A binder at this site has to cover a sheet whose exposed face mixes large aromatic side chains with acids and bases. It must shield the rings from water without burying a charge that has no partner. The target is a putative endodeoxyribonuclease from a viral metagenome, and the binder is a nanobody.

Target sequence: MTMNNRWATVFDLWVDGQPKGQPRPRATAINGRVRVYDSGTAEGWKAQIQLAVRPHIQPEPFRCPILLVVSYFLPRPQRLCRRKDPAGPIPHVGKPDLDNLNKALLDSLVACGLLADDRWVVALDAWKWWHRKGDGPGAHLRMSALVTEPVGDDALHGPDCGER

Starting nanobody: QVQLQQSGGGLVQAGGSLRLSCAASGRAFHYLVIGWFRQAPGKEREFVGGINGVLETTTYADSVRGRFTISRDDAKATVYLQMNSLKPEDTAVYYCATSANPFGEWIPENFGIWGQGTQVTVSS

Folding the sequences together gives this model.
């Protein structure tokens, strides 16, 4: 009898706020020395991610295969709110770049202790949209973990990312 | 955290109608992909129909097309399954479920949050 492996939903939630991409580190010269700094433009958004996931943080970070699914809904410009324009979300073709949005998400999940390391994320399914007419910006985020269920009476444990 | 609460259901004569409700908690309601599934005794769960809040589309299984209608009330954060012209073979436990993936197939494996289930029984 083999172990039972299945994907279990850890959470499926909404993150309020305007999605922001993780800025790349910048370098500047001061008095002939190179200094590297982070502009901090994503910090408000990253804090909103951490606030939304806080109830799901475990005493130990997840150390198992993780599947993330996310849709980012960015502010919709008025030029796309005409009567002829679609009422629902429109694929977003602009800044911030999707890879930078994903980096801010992953950095946030690691920083708040939800994930031990982003290497555990084995699949990331991400979408970037202008939000629907009359709505506001945010993100829809689902996290699933690949859990191994022992055969027997251990089914009452919470999220189980393999052996202790 | 999205949660789904179902209501409706019950016993009805063949040819009759019922409306099932699926109320969602959370701010993600109008972006949810919500599917209706049913499970008859001894059978696997099967797709009935769904509403995609991102693409703003509805989809129906062939077995219910023309008889069942899905609608949405954004103010009440509720999705409805209106079932008309019911047949004994529609007897099942009906579940609503939600997915974060707007492009996923309508299969139970793609749905991570499930309602508690509602029995529908159609008598001859």
């Amino acid at each position: 009898m083999t172990m039972n492996n299945r994907w279990a939903t850890v959470f499926d939630l909404w993150v309020d706020g305007q999605p922001k991409g993780q800025p790349r580190p910048r370098a500047t010269a001061i008095n002939g020395r190179v200094r590297v700094y982070d502009s901090g433009t994503a910090e408000g958004w990253k804090a909103q991610i951490q606030l939304a996931v806080r109830p799901h943080i475990q005493p130990e970070p997840f150390r198992c295969p993780i599947l993330l699914v996310v849709s980012y809904f960015l502010p919709r410009p008025q030029r796309l709110c005409r009567r002829k324009d679609p009422a629902g979300p429109i694929p977003h073709v602009g800044k911030p770049d999707l890879d930078n949005l994903n980096k801010a998400l992953l950095d946030s999940l690691v920083a708040c202790g939800l994930l031990a390391d982003d290497r555990w994320v084995v699949a990331l399914d991400a979408w970037k949209w202008w939000h629907r007419k009359g709505d506001g910006p945010g993100a829809h985020l689902r996290m699933s973990a690949l859990v191994t269920e022992p055969v027997g009476d251990d089914a009452l444990h919470g999220p189980d990312c393999g052996e202790r | 955290q999205v949660q789904l609460q179902q209501s409706g259901g019950g016993l009805v004569q063949a040819g009759g109608s019922l409306r099932l409700s699926c109320a969602a908690s959370g701010r993600a309601f109008h972006y949810l992909v919500i599917g209706w599934f049913r499970q008859a005794p001894g059978k696997e769960r099967e797709f009935v129909g769904g509403i995609n809040g991102v693409l703003e589309t509805t989809t129906y299984a062939d077995s219910v097309r023309g008889r069942f209608t899905i609608s949405r009330d954004d103010a009440k954060a509720t999705v409805y399954l209106q079932m008309n012209s019911l047949k004994p073979e529609d007897t099942a436990v009906y579940y609503c479920a939600t997915s974060a993936n707007p492009f996923g197939e309508w299969i139970p494996e793609n749905f991570g949050i499930w309602g508690q289930g509602t029995q529908v029984t159609v008598s001859s």

All structures here are computer models, and all binding outcomes are predictions drawn from them. Residues are numbered sequentially along each chain, without an antibody numbering scheme. Each variant is built on the template, the best design so far, and compared with it.

## Variant 1: R27E and E56N

Incorporating R27E and E56N is predicted to reduce affinity. In the template, CDR1 residue R27 lies against target W14 and forms a salt bridge with D16, while CDR2 residue E56 pairs with target R132. The variant has no reliable pose. Placing an acid near D16 is plausibly unfavorable, though the mutations cannot be separated.

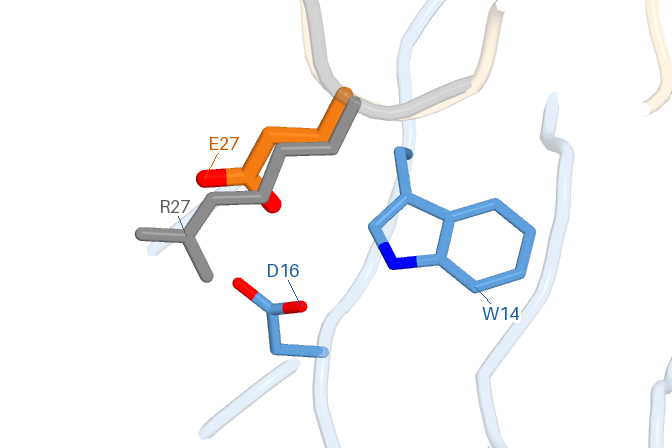
R27E laid onto the template's pose near target W14 and D16, with the old side chain gray, the new one orange and target residues blue. Throughout, dashed lines are the polar contacts of just the one model drawn; the discussion ignores those that don't recur across predictions.

## Variant 2: V54T and E56I

The predicted affinity of the V54T, E56I variant comes out about even with the template's. In CDR2, T54 keeps valine's contact with target W129 but loses P89. I56 still touches target G88 but cannot pair with R132, suggesting that this salt bridge is dispensable.

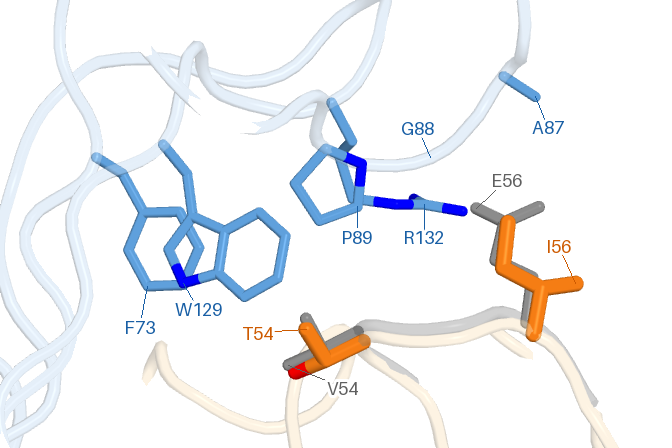
V54T and E56I near target G88, P89, W129 and R132.

## Variant 3: N101D and G112R

What N101D and G112R do is reduce predicted binding. In CDR3, N101 hydrogen-bonds to target D125, and the backbone of G112 to target T9. The variant cannot be placed confidently. Aspartate may repel D125, and arginine may crowd a close backbone approach.

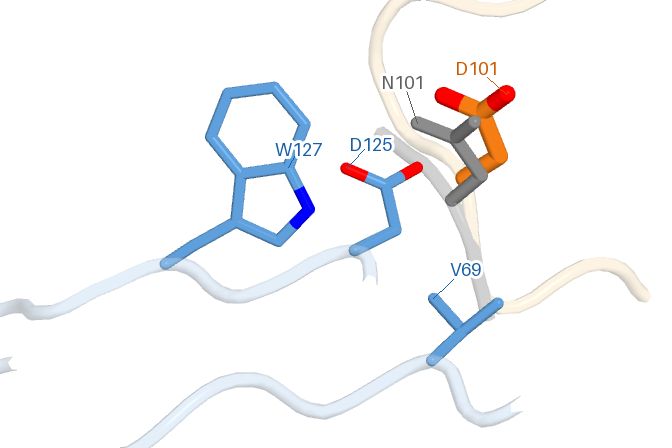
N101D laid onto the template's pose near target V69, D125 and W127.

## Variant 4: H30R and G112S

Incorporating H30R and G112S is expected to reduce affinity. CDR1 residue H30 rests against target R132, and G112 bonds to T9. With no dependable model of the new complex, either mutation could be responsible, although this is another loss involving the glycine.

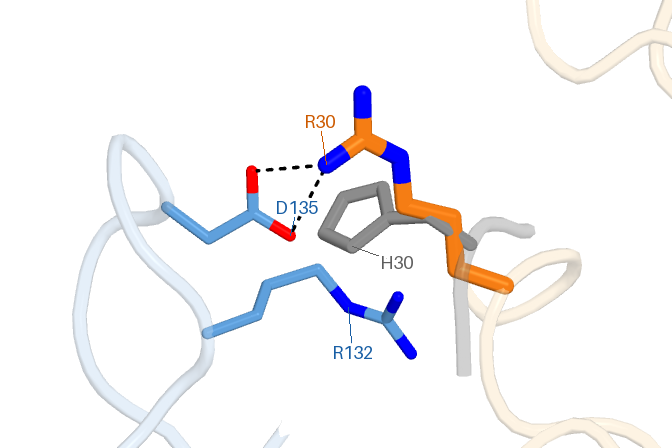
H30R beside target R132 and D135.

## Variant 5: S99I and P108A

The S99I, P108A variant comes out ahead in predicted affinity. The contacts do not explain why. In CDR3, S99 grazes target H140 and R142, I99 grazes only R142, and position 108 makes no lasting contact either way. Binder A100 even loses its packing on H140. Both mutations enter the template.

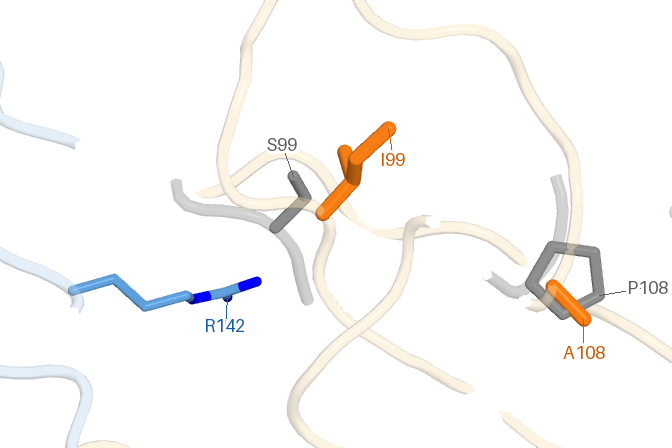
S99I and P108A, with target R142.

## Variant 6: H30K and E105K

H30K and E105K leave predicted binding roughly as it was. K30 lies against target R132 as histidine does, and CDR3 position 105 has no stable contact with either charge. A positive side chain therefore seems tolerable at 30. Neither mutation is kept.

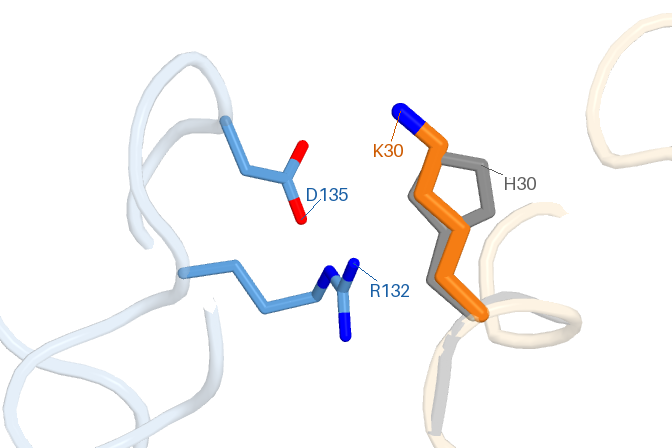
H30K beside target R132 and D135.

## Variant 7: Y31F and T98S

Incorporating Y31F and T98S is predicted to reduce affinity sharply. CDR1 residue Y31 nestles among target W14, F73, P89, R132 and D135, hydrogen-bonding to D135 and the R132 backbone. Binder T98 only brushes target D12 and R142. Phenylalanine keeps the ring without its hydroxyl, but with an uncertain pose and a second mutation, this does not show that the hydroxyl is needed.

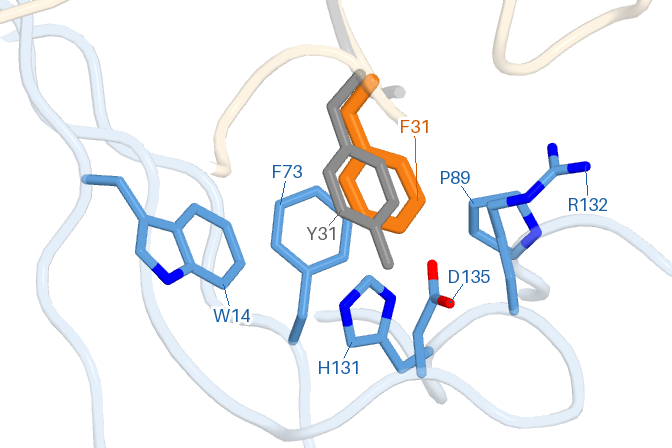
Y31F among target W14, F73, P89, H131, R132 and D135.

## Variant 8: R27Y and N110S

The computed affinity of the R27Y, N110S variant falls behind the template's. Y27 packs against target L13, W14 and H140 and hydrogen-bonds to D12 and H140, but gives up the D16 salt bridge. CDR3 position 110 skims target R142 before and after. Nearby, binder H30 gains packing on D135 as Y31 loses it, and A28 leaves H140. The new contacts apparently fail to repay the losses.

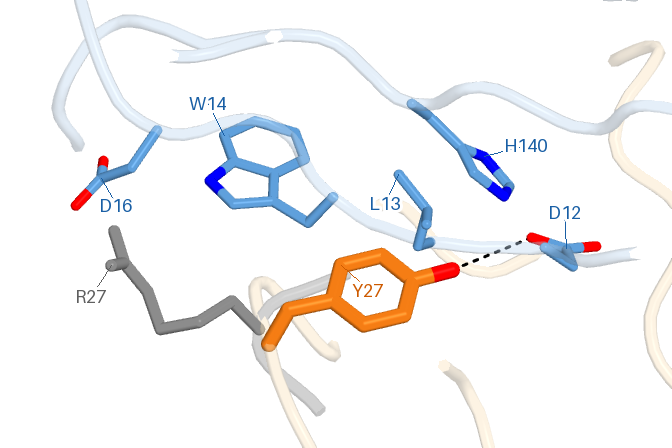
R27Y near target D12, L13, W14, D16 and H140.

## Variant 9: Y31W and P102D

What Y31W and P102D do is greatly reduce predicted binding, and no trustworthy pose emerges. Tryptophan may be too bulky for the space Y31 fills between target W14 and R132. In CDR3, aspartate replaces a proline that lies on target W127, and a carboxylate is a poor partner for an aromatic face.

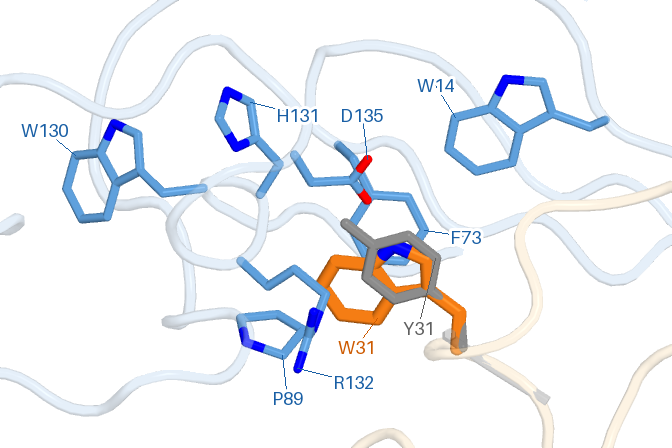
Y31W laid onto the template's pose among target W14, F73, P89, R132 and D135.

## Variant 10: R27K and L32F

Incorporating R27K and L32F is expected to cut affinity steeply, and the binder's placement becomes uncertain. Lysine keeps the charge that suits target D16 but lacks arginine's flat guanidinium group, which can lie against rings like W14. Alternatively, enlarging L32, which hardly reaches target H140, could disturb CDR1.

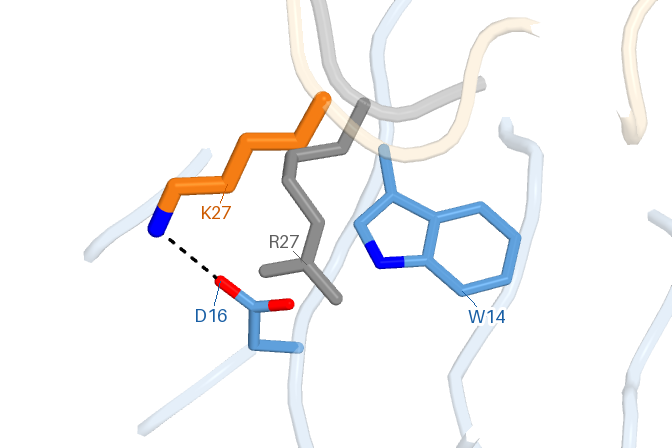
R27K beside target W14 and D16.

## Variant 11: R27S and G112R

The R27S, G112R variant comes out far behind in predicted affinity. It has no convincing pose, so the reasons are inferred. Serine is short and uncharged, a poor substitute against target W14 and D16, while arginine again adds bulk where the binder's backbone meets T9.

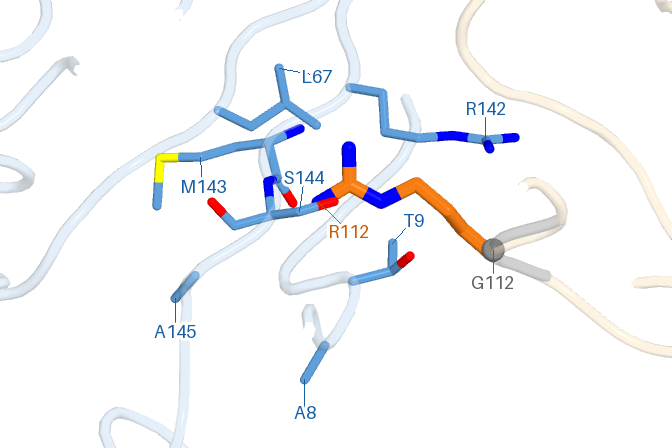
G112R laid onto the template's pose near target T9, L67, R142 and S144.

## Variant 12: Y31L and V33I

Y31L and V33I boost predicted binding. L31 keeps target W14, F73 and R132 and adds H131, while giving up P89, D135 and tyrosine's hydrogen bonds. Position 33 has no steady contact before or after. Elsewhere, binder H30 gains D135, P102 gains W129, and A28 loses H140. A compact nonpolar side chain may fit position 31 better than a ring, though V33I could contribute. Both mutations enter the template.

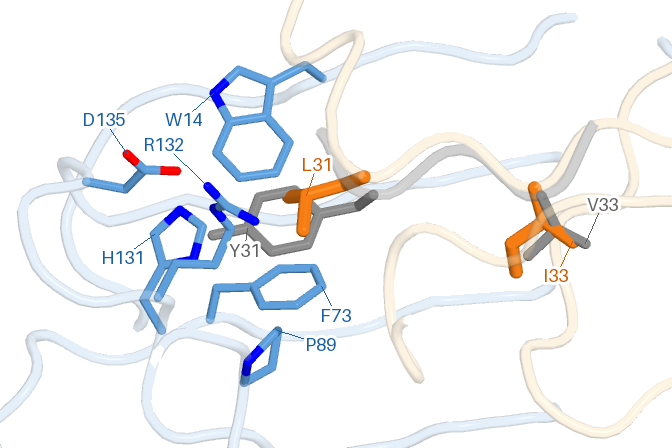
Y31L and V33I, with target W14, F73, H131, R132 and D135.

## Variant 13: A100S and N101S

Incorporating A100S and N101S is predicted to lower affinity substantially. In the current template, A100 sits against target V69 and R142, and N101 against W127. The variant's pose is unresolved, but a hydroxyl beside V69 and a shorter side chain beside W127 could both weaken packing.

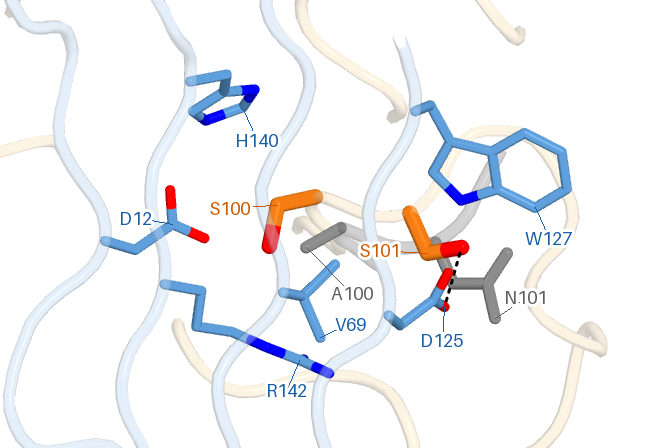
A100S and N101S near target V69, D125, W127 and R142.

## Variant 14: A28W and T98Q

In modeled affinity, the A28W, T98Q variant trails the template by a wide margin. A28 touches only target W14, whereas W28 also reaches H131, D135, P137 and G138. Q98, like threonine, stays peripheral. Binder R27 gains a backbone hydrogen bond to W14, but H30 loses its packing on D135 and E56 its salt bridge. The large ring may be displacing its neighbors.

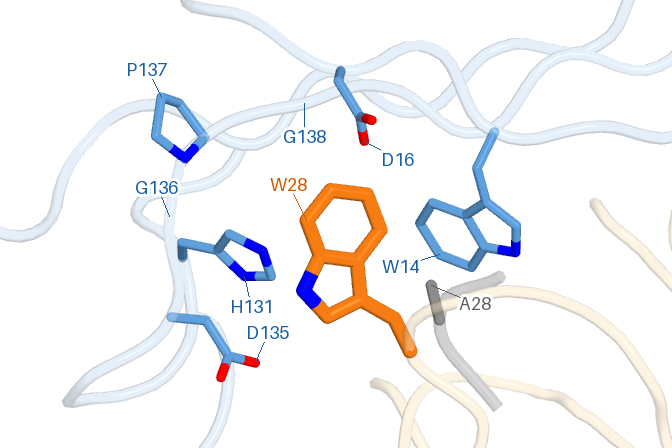
A28W near target W14, H131, D135, P137 and G138.

## Variant 15: I99T and G112L

What I99T and G112L do is reduce predicted binding severely, leaving no credible pose. I99 has only a glancing contact with target R142. Suspicion falls more on leucine, which may obstruct the backbone bond to target T9 or disfavor a conformation that glycine adopts easily.

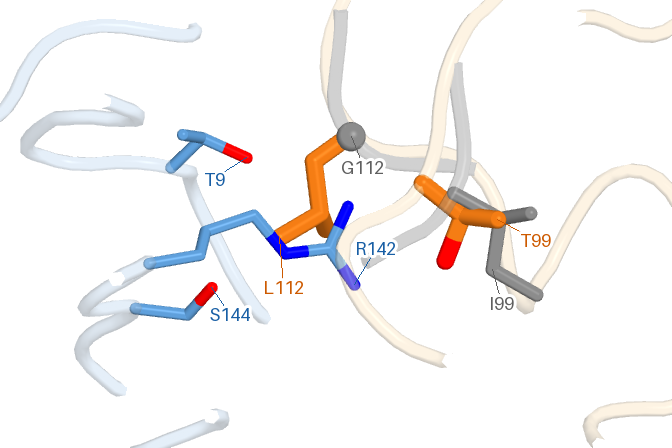
G112L and I99T laid onto the template's pose near target T9, R142 and S144.

## Variant 16: H30Y and G112D

Incorporating H30Y and G112D is expected to reduce affinity markedly. H30 now packs against target R132 and D135 and hydrogen-bonds to D135, an arrangement tyrosine might upset. The variant cannot be positioned reliably, as with every replacement of G112, whether small, large or charged.

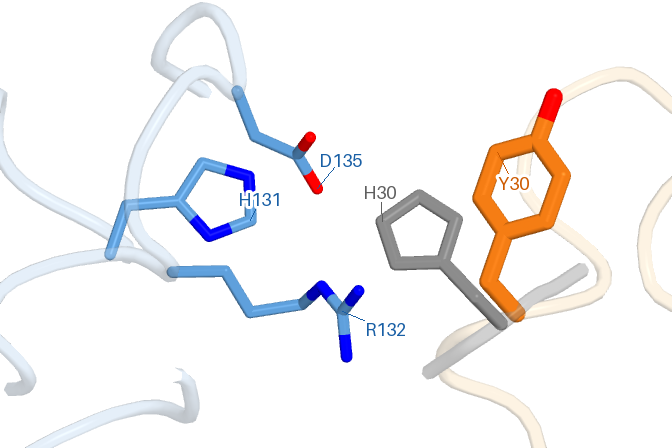
H30Y laid onto the template's pose near target H131, R132 and D135.

## Variant 17: H30R and I99N

The H30R, I99N variant comes out ahead in predicted affinity. R30 still packs against target R132 and replaces histidine's hydrogen bond to D135 with a salt bridge, which may outweigh the nearby like charge. N99 only brushes target H140 and R142. The result suggests that G112S drove the loss in variant 4, although the template has changed since. Both mutations are kept.

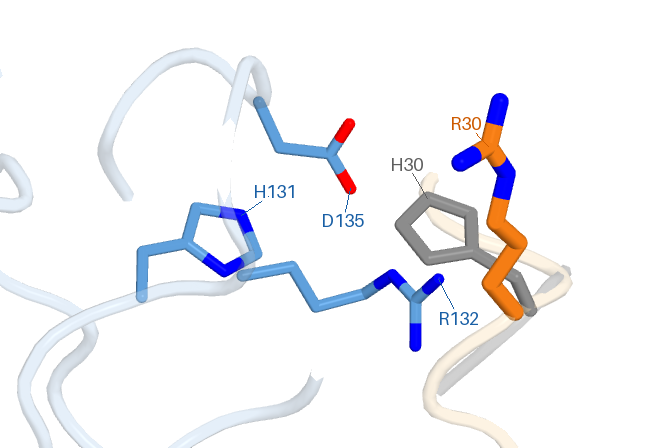
H30R beside target H131, R132 and D135.

## What this target wants

The best design overall is variant 17, predicted to bind far better than the start. It carries H30R, Y31L, V33I, S99N and P108A, and its interface is modeled with confidence.

Final nanobody: QVQLQQSGGGLVQAGGSLRLSCAASGRAFRLLIIGWFRQAPGKEREFVGGINGVLETTTYADSVRGRFTISRDDAKATVYLQMNSLKPEDTAVYYCATNANPFGEWIAENFGIWGQGTQVTVSS

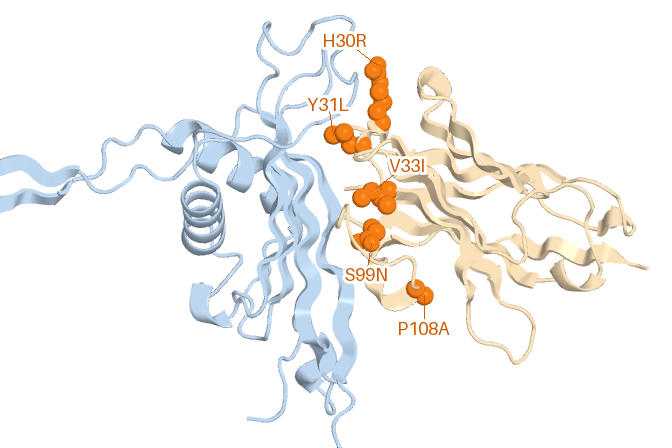
The final complex, with the target pale blue, the binder pale orange and side chains that differ from the start as orange spheres.

Because mutations came in pairs, each position's preference is an inference. In CDR1, the predictions favor arginine at 27 against target W14 and D16, a small residue at 28, arginine at 30 beside D135, and leucine at 31 against W14 and F73.

In CDR3, they favor keeping A100 against target V69, and N101, P102 and F103 over the surface formed by W127 and W129. Backbone hydrogen bonds complete the interface, from binder V2 to target D12, N110 to R142, and G112 to T9. Binder positions 54, 56 and 105 appear more forgiving.

The predictions argue against replacing G112 or R27, enlarging 28 or 31 to tryptophan, and placing acids at 101 or 102. Extra contacts alone do not promise a gain, as Y27 and W28 illustrate.